Designing an antibody against a WGR domain protein

The target is a WGR domain-containing protein from Micromonosporaceae, or possibly one domain of it.

Target sequence: MGRVEHWFNRSYRAGRRDVYLLRTPTGWQVVGREGGSGGREVTYYFDDEAEARRMVQAMKDAVPAHLGNWALMPQPPGR

The site spans strands carrying Arg40, Val42, Tyr44 and Phe46, an acidic loop at Asp47 and Asp48, and a helical surface from Glu51 to Ala62.

The binder is an antibody Fv that starts as: VH: EVQLVESGGGLVQPGGSLRLSCAASGFTLSSDVMSWVRQAPGKGLEWVSLILEGGSRTYYADSVKGRFTISRDNSKNTLYLQMNSLRAEDTAVYYCARNKLLFLGFLLAVWGQGTLVTVSS VL: DIQMTQSPSSLSASVGDRVTITCQASQDLSKSLNWYQQKPGKAPKLLIYDADTLETGVPSRFSGSGSGTDFTFTISSLQPEDIATYYCQQDNNGIMTFGQGTKVEIK

The predicted pose of the binder on its target:
């Protein structure tokens, strides 16, 4: 029902990549976004967590090496 | 060397069924995303179906949804397309393809040679 | 579904000519557009991905450019072995679409 993980590749503007792992009422989502806020997104749905997490890793692995400086973002305070 | 070889095409009457096979070599099929793409005679390419790594999610073009089922048999390293309720417009060469994940979607990196399905009275 | 429109539908050019093919998407794709070559009687082959990146082993006379909705594929100096139909392709959330194809012939 909400964001479980957020990975940010520490690049900005057109080089920015974000990967989100979300839990939903019916399973799991993985969202990739290119270019930051308002950028193009794709969403894939999974029945189980392990498959979703493999997609998270596959997306992180799919960028060119110079865009692959991924950091796991902390959750906001008060969650 | 990565290779994909389709088989199982042939002549079938409207309303009939057919199962296509795609034998993979040079990689483990169950670890990859795979697609079926078809091409009607003299026409362009039309994506048909995709199966994600792990196999829990499958995607279909609207034109085949409810009639076609993509699946795989890991023990045989083989991809399948079960085609039911076939129509004349399903007549095409059917290719299987190994996908490559880009950050925002999939491309079709390796293609088989195709198998012809003809749906005709 | 995202619709892909290629232009022209066909063309004929001489060996050595520069050939340009365009692909227009119904939605913003960023750079997520790929180009395939299909020679007569053969399976398609990936040439270019992410709009402008050549696949390994693809001759440098092939190139691509563009972002958003408008993309261009170029053959800088047409060779006889480049007779083929060329397709653009995109993937949106697991649903792929191709352009209708551009047939390239030698005069």
């Amino acid at each position: 029902m909400g964001r479980v993980e957020h990975w940010f590749n520490r690049s900005y503007r057109a080089g920015r990549r974000d990967v989100y792992l979300l839990r939903t009422p019916t399973g799991w989502q993985v969202v990739g976004r290119e270019g930051g806020s308002g950028g193009r997104e794709v969403t894939y749905y999974f029945d189980d967590e392990a498959e979703a997490r493999r997609m998270v890793q596959a997306m992180k692995d799919a960028v060119p090496a110079h865009l692959g400086n991924w950091a796991l973002m902390p959750q906001p305070p008060g969650r | 060397e990565v290779q994909l070889v389709e088989s199982g095409g042939g002549l079938v009457q409207p309303g009939g069924s057919l199962r296509l096979s795609c034998a993979a070599s040079g990689f483990t099929l169950s670890s990859d995303v795979m697609s079926w793409v078809r091409q009607a005679p003299g026409k362009g390419l039309e994506w048909v179906s995709l199966i994600l790594e792990g196999g829990s999610r499958t995607y279909y073009a609207d034109s085949v949804k409810g009639r076609f089922t993509i699946s795989r048999d890991n023990s045989k390293n083989t991809l399948y397309l079960q085609m039911n309720s076939l129509r004349a417009e399903d007549t095409a060469v059917y290719y299987c393809a190994r996908n490559k994940l880009l950050f925002l979607g999939f491309l079709l990196a390796v293609w088989g040679q195709g198998t012809l399905v003809t749906v005709s009275s | 579904d995202i619709q892909m429109t290629q232009s022209p539908s066909s063309l004929s050019a001489s060996v050595g000519d520069r050939v340009t093919i365009t692909c227009q998407a119904s939605q913003d794709l960023s750079k997520s557009l790929n180009w395939y070559q299909q020679k007569p009687g053969k399976a398609p082959k990936l040439l270019i991905y992410d709009a402008d990146t050549l696949e390994t082993g693809v001759p440098s006379r092939f190139s691509g450019s563009g972002s958003g909705t408008d993309f261009t594929f170029t053959i800088s100096s047409l060779q006889p072995e480049d007779i083929a139909t060329y397709y653009c392709q995109q993937d949106n959330n697991g649903i792929m679409t191709f352009g209708q194809g551009t047939k390239v012939e030698i005069k």

Numbering is sequential along each chain. Antibody residues are marked heavy or light, and all others belong to the target. Every structure and binding effect here comes from computation, not measurement.

At the start, heavy CDR2 lies against Tyr45, Phe46, Asp47 and Glu51. Heavy CDR3 spreads hydrophobic side chains across strands and helix, and the light chain gathers around Arg40.

1. What happens if we change heavy glycine 105 to serine, in CDR3? The mutation is computed to be about neutral, so the starting design remains the running best. Glycine grazes Tyr44, while serine finds no steady partner. Heavy Leu104 picks up contact with Gly32, to no evident benefit.

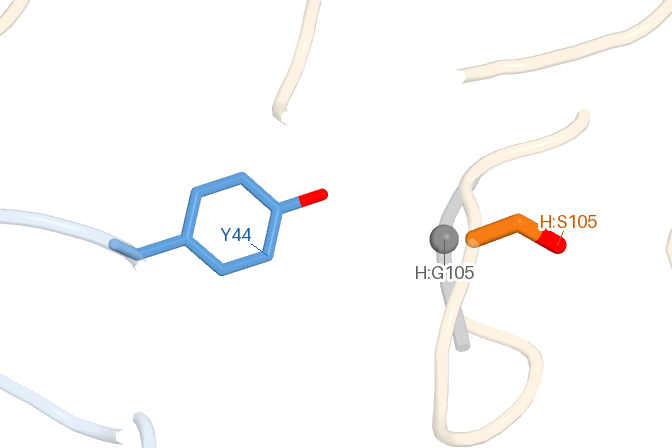
Heavy glycine 105 to serine beside target Tyr44, with the old residue gray, the new one orange and the target blue. In every panel, a dashed line is a polar contact in that particular model; the text goes by what most predictions agree on, which may be fewer bonds.

2. How about heavy leucine 101 to aspartate, in the same loop? This is computed to be strongly unfavorable and is dropped. Leucine rests on the helix at Ala58 and Met59. The mutant cannot be placed reliably, but burying a carboxylate against such nonpolar side chains would probably strip away its water without offering hydrogen bonds in return.

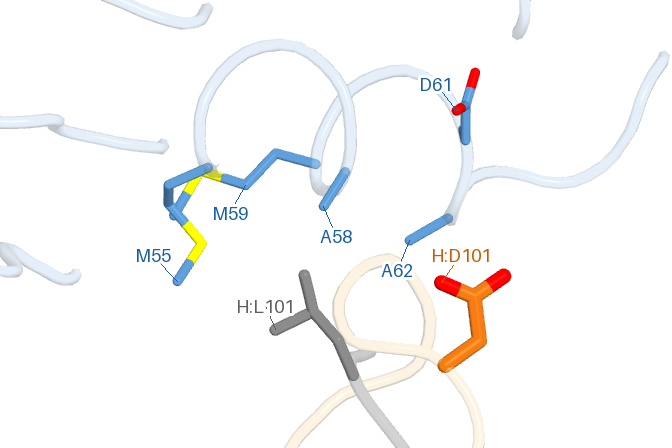
Heavy leucine 101 to aspartate, laid onto the earlier pose, with target Met55, Ala58, Met59, Asp61 and Ala62.

3. Does light leucine 29 to isoleucine, in CDR1, make a difference? It is computed to be unfavorable, and leucine stays. Either isomer only brushes Arg40. Although heavy Leu104 gains Gly32, light Ser30 loses its packing against Arg40 and light Asp91 its hydrogen bond to Tyr44, suggesting that the altered branching disturbs nearby loops.

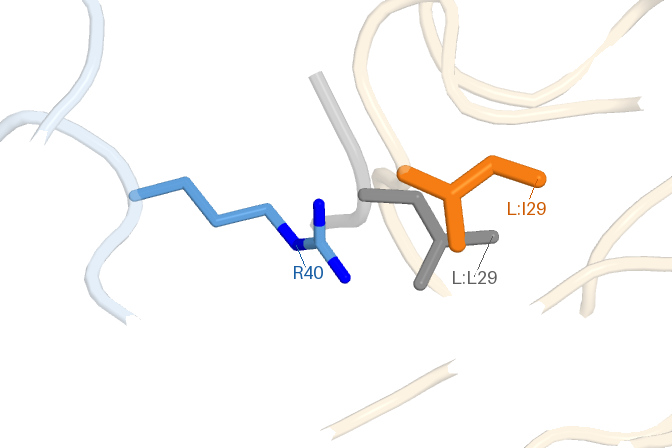
Light leucine 29 to isoleucine near target Arg40.

4. What if we pair heavy leucine 104 to phenylalanine, in CDR3, with light aspartate 28 to methionine, in CDR1? The pair is computed to be unfavorable, and neither is kept. Heavy Leu104 normally fits against Glu34, Arg40 and Val42, its backbone bonding to Arg40, which light Asp28 scarcely reaches. The mutant has no dependable pose, and we cannot divide the blame.

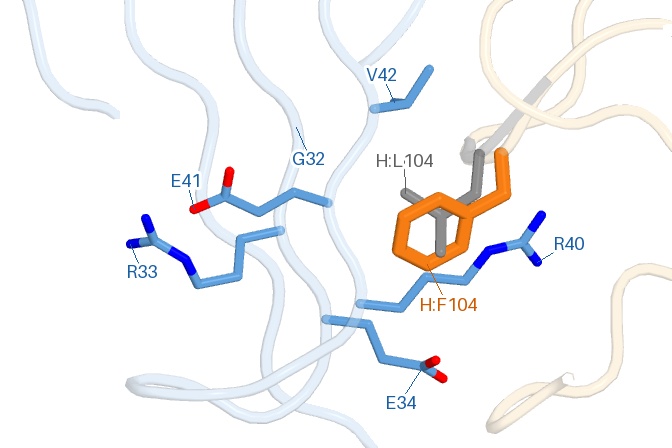
Heavy leucine 104 to phenylalanine among target Glu34, Arg40 and Val42.

5. What does heavy arginine 57 to threonine do in CDR2? The computed effect is negligible, and the running best stands. Threonine keeps the hydrogen bond to the Tyr45 backbone but gives up the Asp47 salt bridge and the packing against Tyr45 and Phe46. A new contact between heavy Leu52 and Met55 may compensate.

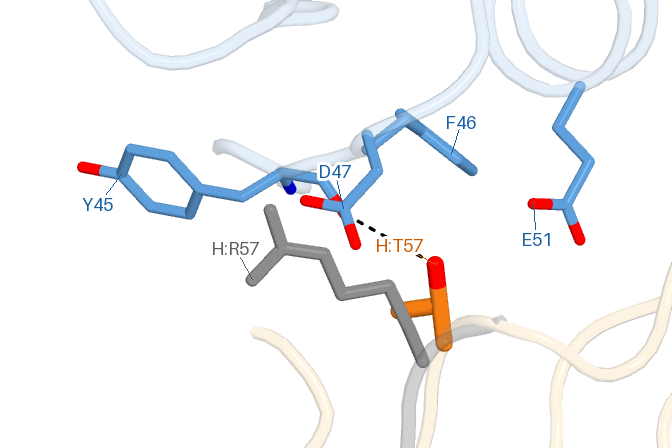
Heavy arginine 57 to threonine with target Tyr45, Phe46, Asp47 and Glu51.

6. And heavy glutamate 53 to methionine, also in CDR2? Computed to be favorable, this mutant becomes the running best. Glutamate skims Glu51 and Arg54, whereas methionine settles against Met55, so a nonpolar side chain seems better suited to this helix. Heavy Leu52 also gains Tyr44, while heavy Arg57 loses its packing with Phe46 and light Ser30 with Arg40.

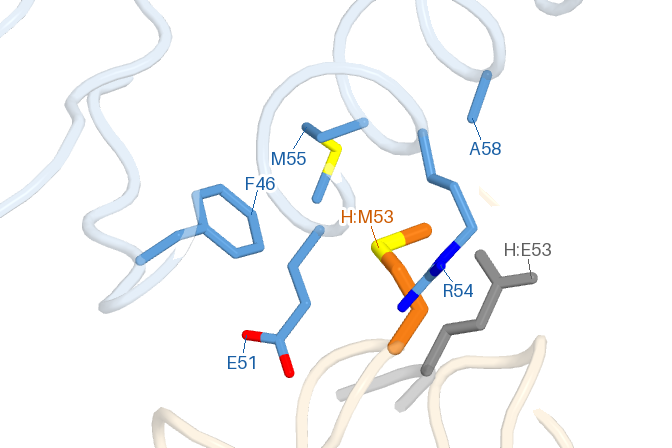
Heavy glutamate 53 to methionine with target Glu51, Arg54 and Met55.

7. Next door, how does heavy leucine 52 to phenylalanine fare? It is computed to be roughly neutral, leaving the running best unchanged. The ring retains Tyr44 and Phe46 and adds Met55, which heavy Leu101 now touches too. Heavy Arg57 gains a hydrogen bond to the Tyr45 backbone, but heavy Ser56 loses one to the Asp47 backbone, perhaps offsetting the gains.

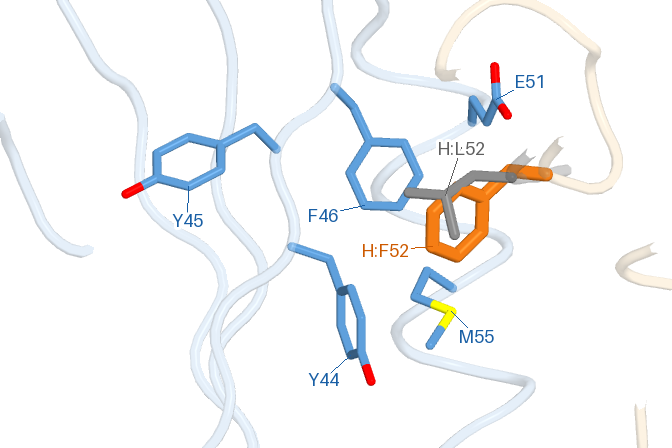
Heavy leucine 52 to phenylalanine with target Tyr44, Phe46 and Met55.

8. What would you expect from heavy phenylalanine 103 to tryptophan, in CDR3? The mutation is computed to be unfavorable and is discarded. Phenylalanine nestles among Arg17, Val19, Gly32, Arg33, Met59, Val63 and Trp70. Tryptophan touches all of these plus Glu34, so lost contacts are not the explanation. The larger ring may crowd a pocket that is already full.

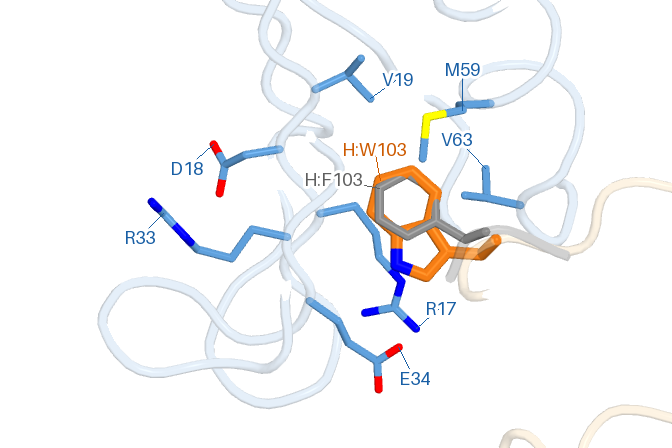
Heavy phenylalanine 103 to tryptophan among target Arg17, Val19, Arg33, Glu34, Met59 and Val63.

9. Where does light serine 32 to leucine, in CDR1, take us? To a new running best, since it is computed to be favorable. A hydrogen bond to Arg40 gives way to packing against that residue, and heavy Leu104 gains Gly32. Arginine has a hydrocarbon stem beneath its charged tip, and covering it may be worth more than a bond that water could supply.

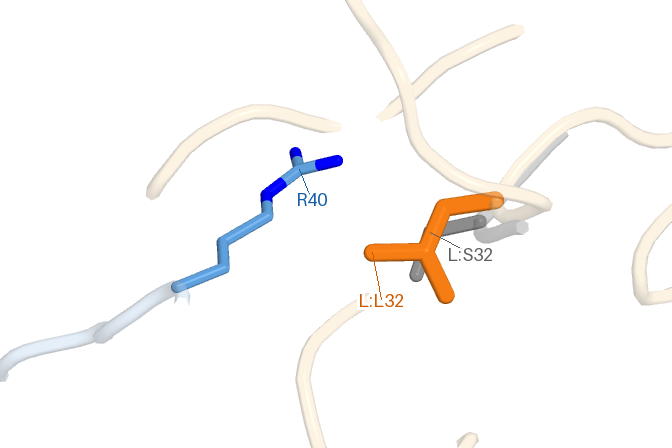
Light serine 32 to leucine beside target Arg40.

10. Does heavy serine 30 to threonine, in CDR1, change anything? It is computed to be essentially neutral, so we keep serine. Both residues hardly reach Arg54, and the added methyl group presumably has little to cover.

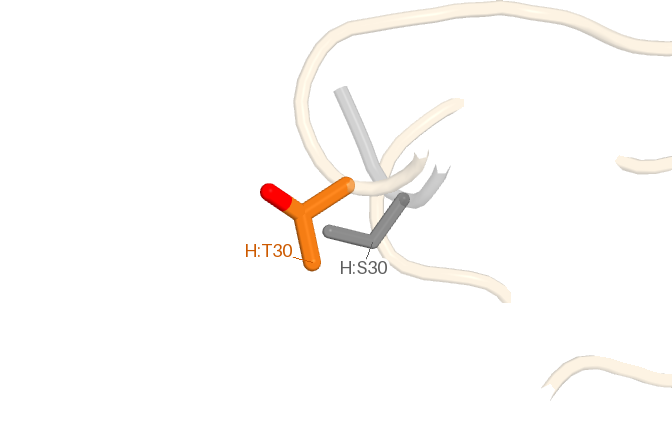
Heavy serine 30 to threonine, with no target residue close enough to draw.

11. What comes of heavy leucine 101 to phenylalanine plus light aspartate 91 to glutamate, one in each CDR3? Together they are computed to be unfavorable and are set aside. The ring adds Met55 and Ala62 to Ala58 and Met59, and heavy Phe106 gains Met55. Light Glu91 hydrogen-bonds to Tyr44 but lacks the aspartate's backbone bond to Arg40. Either ring crowding or that lost bond could be responsible.

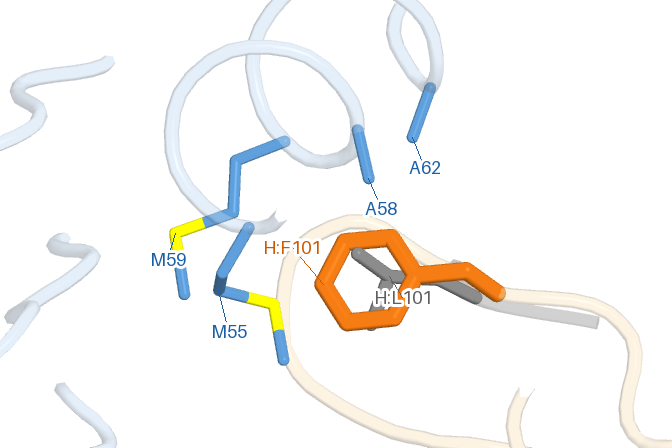
Heavy leucine 101 to phenylalanine with target Met55, Ala58, Met59 and Ala62.

12. How does heavy leucine 52 to phenylalanine behave alongside heavy arginine 57 to serine? This mutant is computed to be favorable, and both mutations join the running best. Heavy Phe52 extends beyond Tyr44 and Phe46 to Glu51 and Met55. Heavy Ser57 trades Tyr45 packing and the Asp47 salt bridge for Phe46 packing and a hydrogen bond to the Asp47 backbone. The backbones of heavy Gly54 and Gly55 now bond to Glu51, and heavy Ser56 bonds to Asp48. Some packing goes, including that of heavy Met53 against Met55. The loop appears to reseat itself, but the serine is never tried alone, so cooperation between the mutations remains an inference.

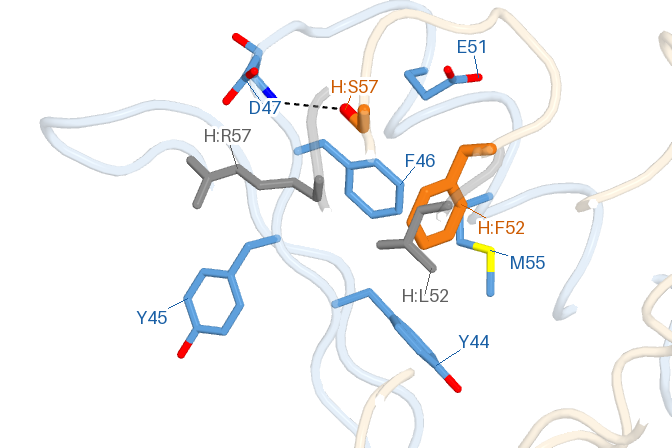
Heavy leucine 52 to phenylalanine and heavy arginine 57 to serine, with target Tyr44, Phe46, Asp47, Glu51 and Met55.

13. What about heavy leucine 108 to phenylalanine, in CDR3? The computed outcome is much the same, and leucine remains. Neither side chain holds contact with the target. Hydrogen bonds appear elsewhere, from heavy Ser30 to Arg54 and heavy Ser57 to Glu51, without a clear advantage.

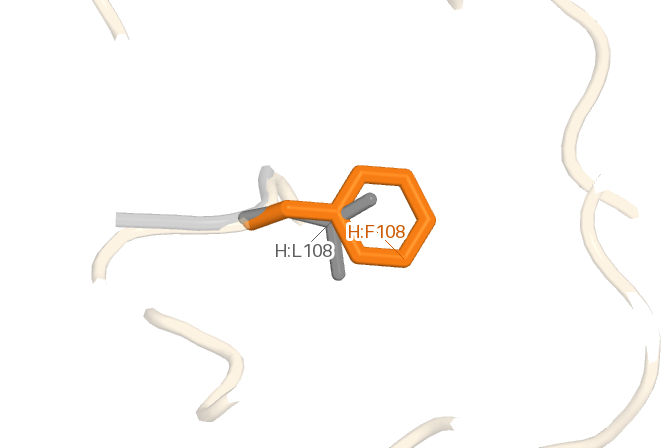
Heavy leucine 108 to phenylalanine, with no target residue near enough to show.

14. How does the interface respond to light asparagine 93 to glycine, in CDR3? The mutation is computed to be about neutral and is not adopted. Asparagine leans on Val42 and bonds to the Thr43 backbone, while glycine only skims this strand. Heavy Tyr59 also slips off Tyr44, but new hydrogen bonds to Tyr44 from light Asp91 and the heavy Leu104 backbone may balance the losses.

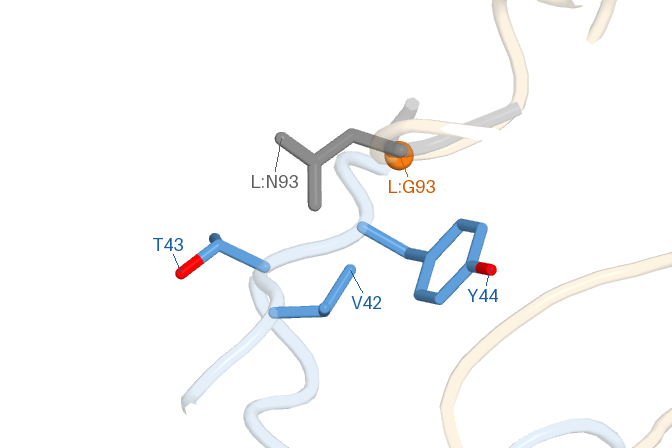
Light asparagine 93 to glycine along target Val42, Thr43 and Tyr44.

15. One position along, what does light glycine 94 to alanine do? It is computed to be unfavorable, so glycine stays. A faint contact with Tyr44 disappears. Despite some gains elsewhere, light Asn93 loses its bond to Thr43, heavy Tyr59 leaves Tyr44, and heavy Leu101 leaves Ala62. Glycine may permit a loop shape that alanine resists.

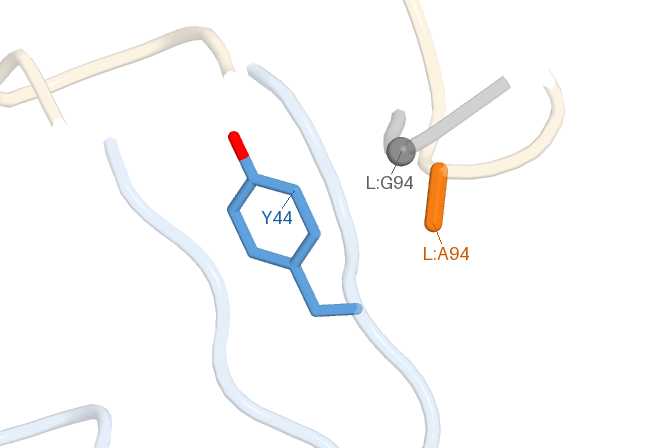
Light glycine 94 to alanine near target Tyr44.

16. What follows from combining heavy methionine 53 to glutamine with light asparagine 93 to histidine? The combination is computed to be unfavorable, and the running best holds. Heavy Gln53 still lies against Arg54, and light His93 preserves the Val42 and Thr43 contacts. The cost may be indirect: although heavy Ser57 gains bonds to Glu51, heavy Phe52 loses Glu51 and Met55, and heavy Ser56 its bond to Asp48. Neither mutation can be singled out.

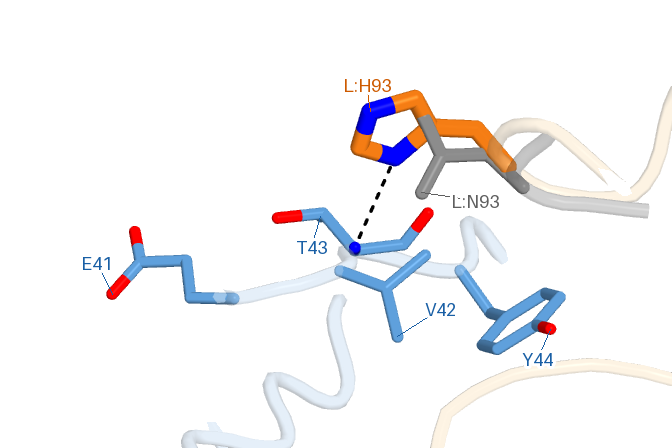
Light asparagine 93 to histidine along target Glu41, Val42, Thr43 and Tyr44.

17. And if we change heavy methionine 53 to phenylalanine? This is computed to be roughly neutral, so methionine is retained. The ring adds Met55 and Ala58 to the Arg54 contact, and its backbone bonds to Glu51. The contacts do not explain why this broader footprint brings no gain.

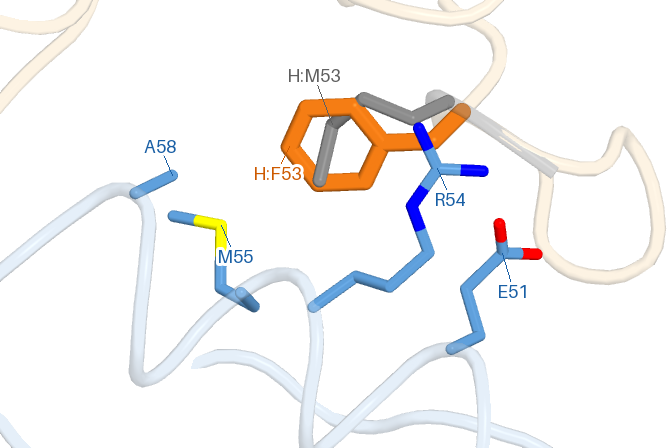
Heavy methionine 53 to phenylalanine with target Glu51, Arg54, Met55 and Ala58.

The overall best is mutant 12, computed to be far more favorable than the start. It carries heavy leucine 52 to phenylalanine, heavy glutamate 53 to methionine, heavy arginine 57 to serine and light serine 32 to leucine, and its interface is predicted with confidence.

Final sequence: VH: EVQLVESGGGLVQPGGSLRLSCAASGFTLSSDVMSWVRQAPGKGLEWVSLIFMGGSSTYYADSVKGRFTISRDNSKNTLYLQMNSLRAEDTAVYYCARNKLLFLGFLLAVWGQGTLVTVSS VL: DIQMTQSPSSLSASVGDRVTITCQASQDLSKLLNWYQQKPGKAPKLLIYDADTLETGVPSRFSGSGSGTDFTFTISSLQPEDIATYYCQQDNNGIMTFGQGTKVEIK

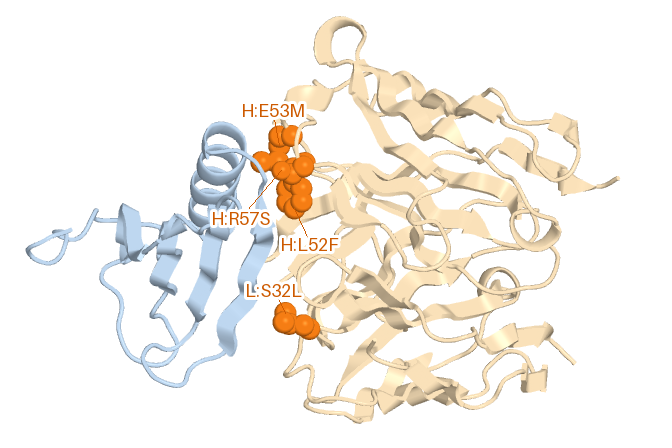
The final complex, with the target pale blue, the antibody pale orange and the side chains that differ from the start as orange spheres.

So what does this target want from a binder? The predictions favor a hydrophobic heavy CDR3, with heavy Leu101 on the helix, heavy Phe103 in its pocket, heavy Leu104 against Glu34, Arg40 and Val42, and heavy Phe106 across Tyr44 and Met55. In heavy CDR2 they favor phenylalanine at 52 together with serine at 57, a nonpolar methionine or phenylalanine at 53, and small residues in between that hydrogen-bond to Asp48 and Glu51. In the light chain they favor leucine at 29, glycine at 94 and leucine at 32, although the last is not among the final model's steady contacts.

They argue against aspartate at heavy 101 and tryptophan at heavy 103. Phenylalanine at heavy 101 or 104 and glutamine at heavy 53 are also suspect, though each appears only in a paired mutant. Throughout, predicted binding seems to depend more on side chains that fit than on those that simply touch more of the target.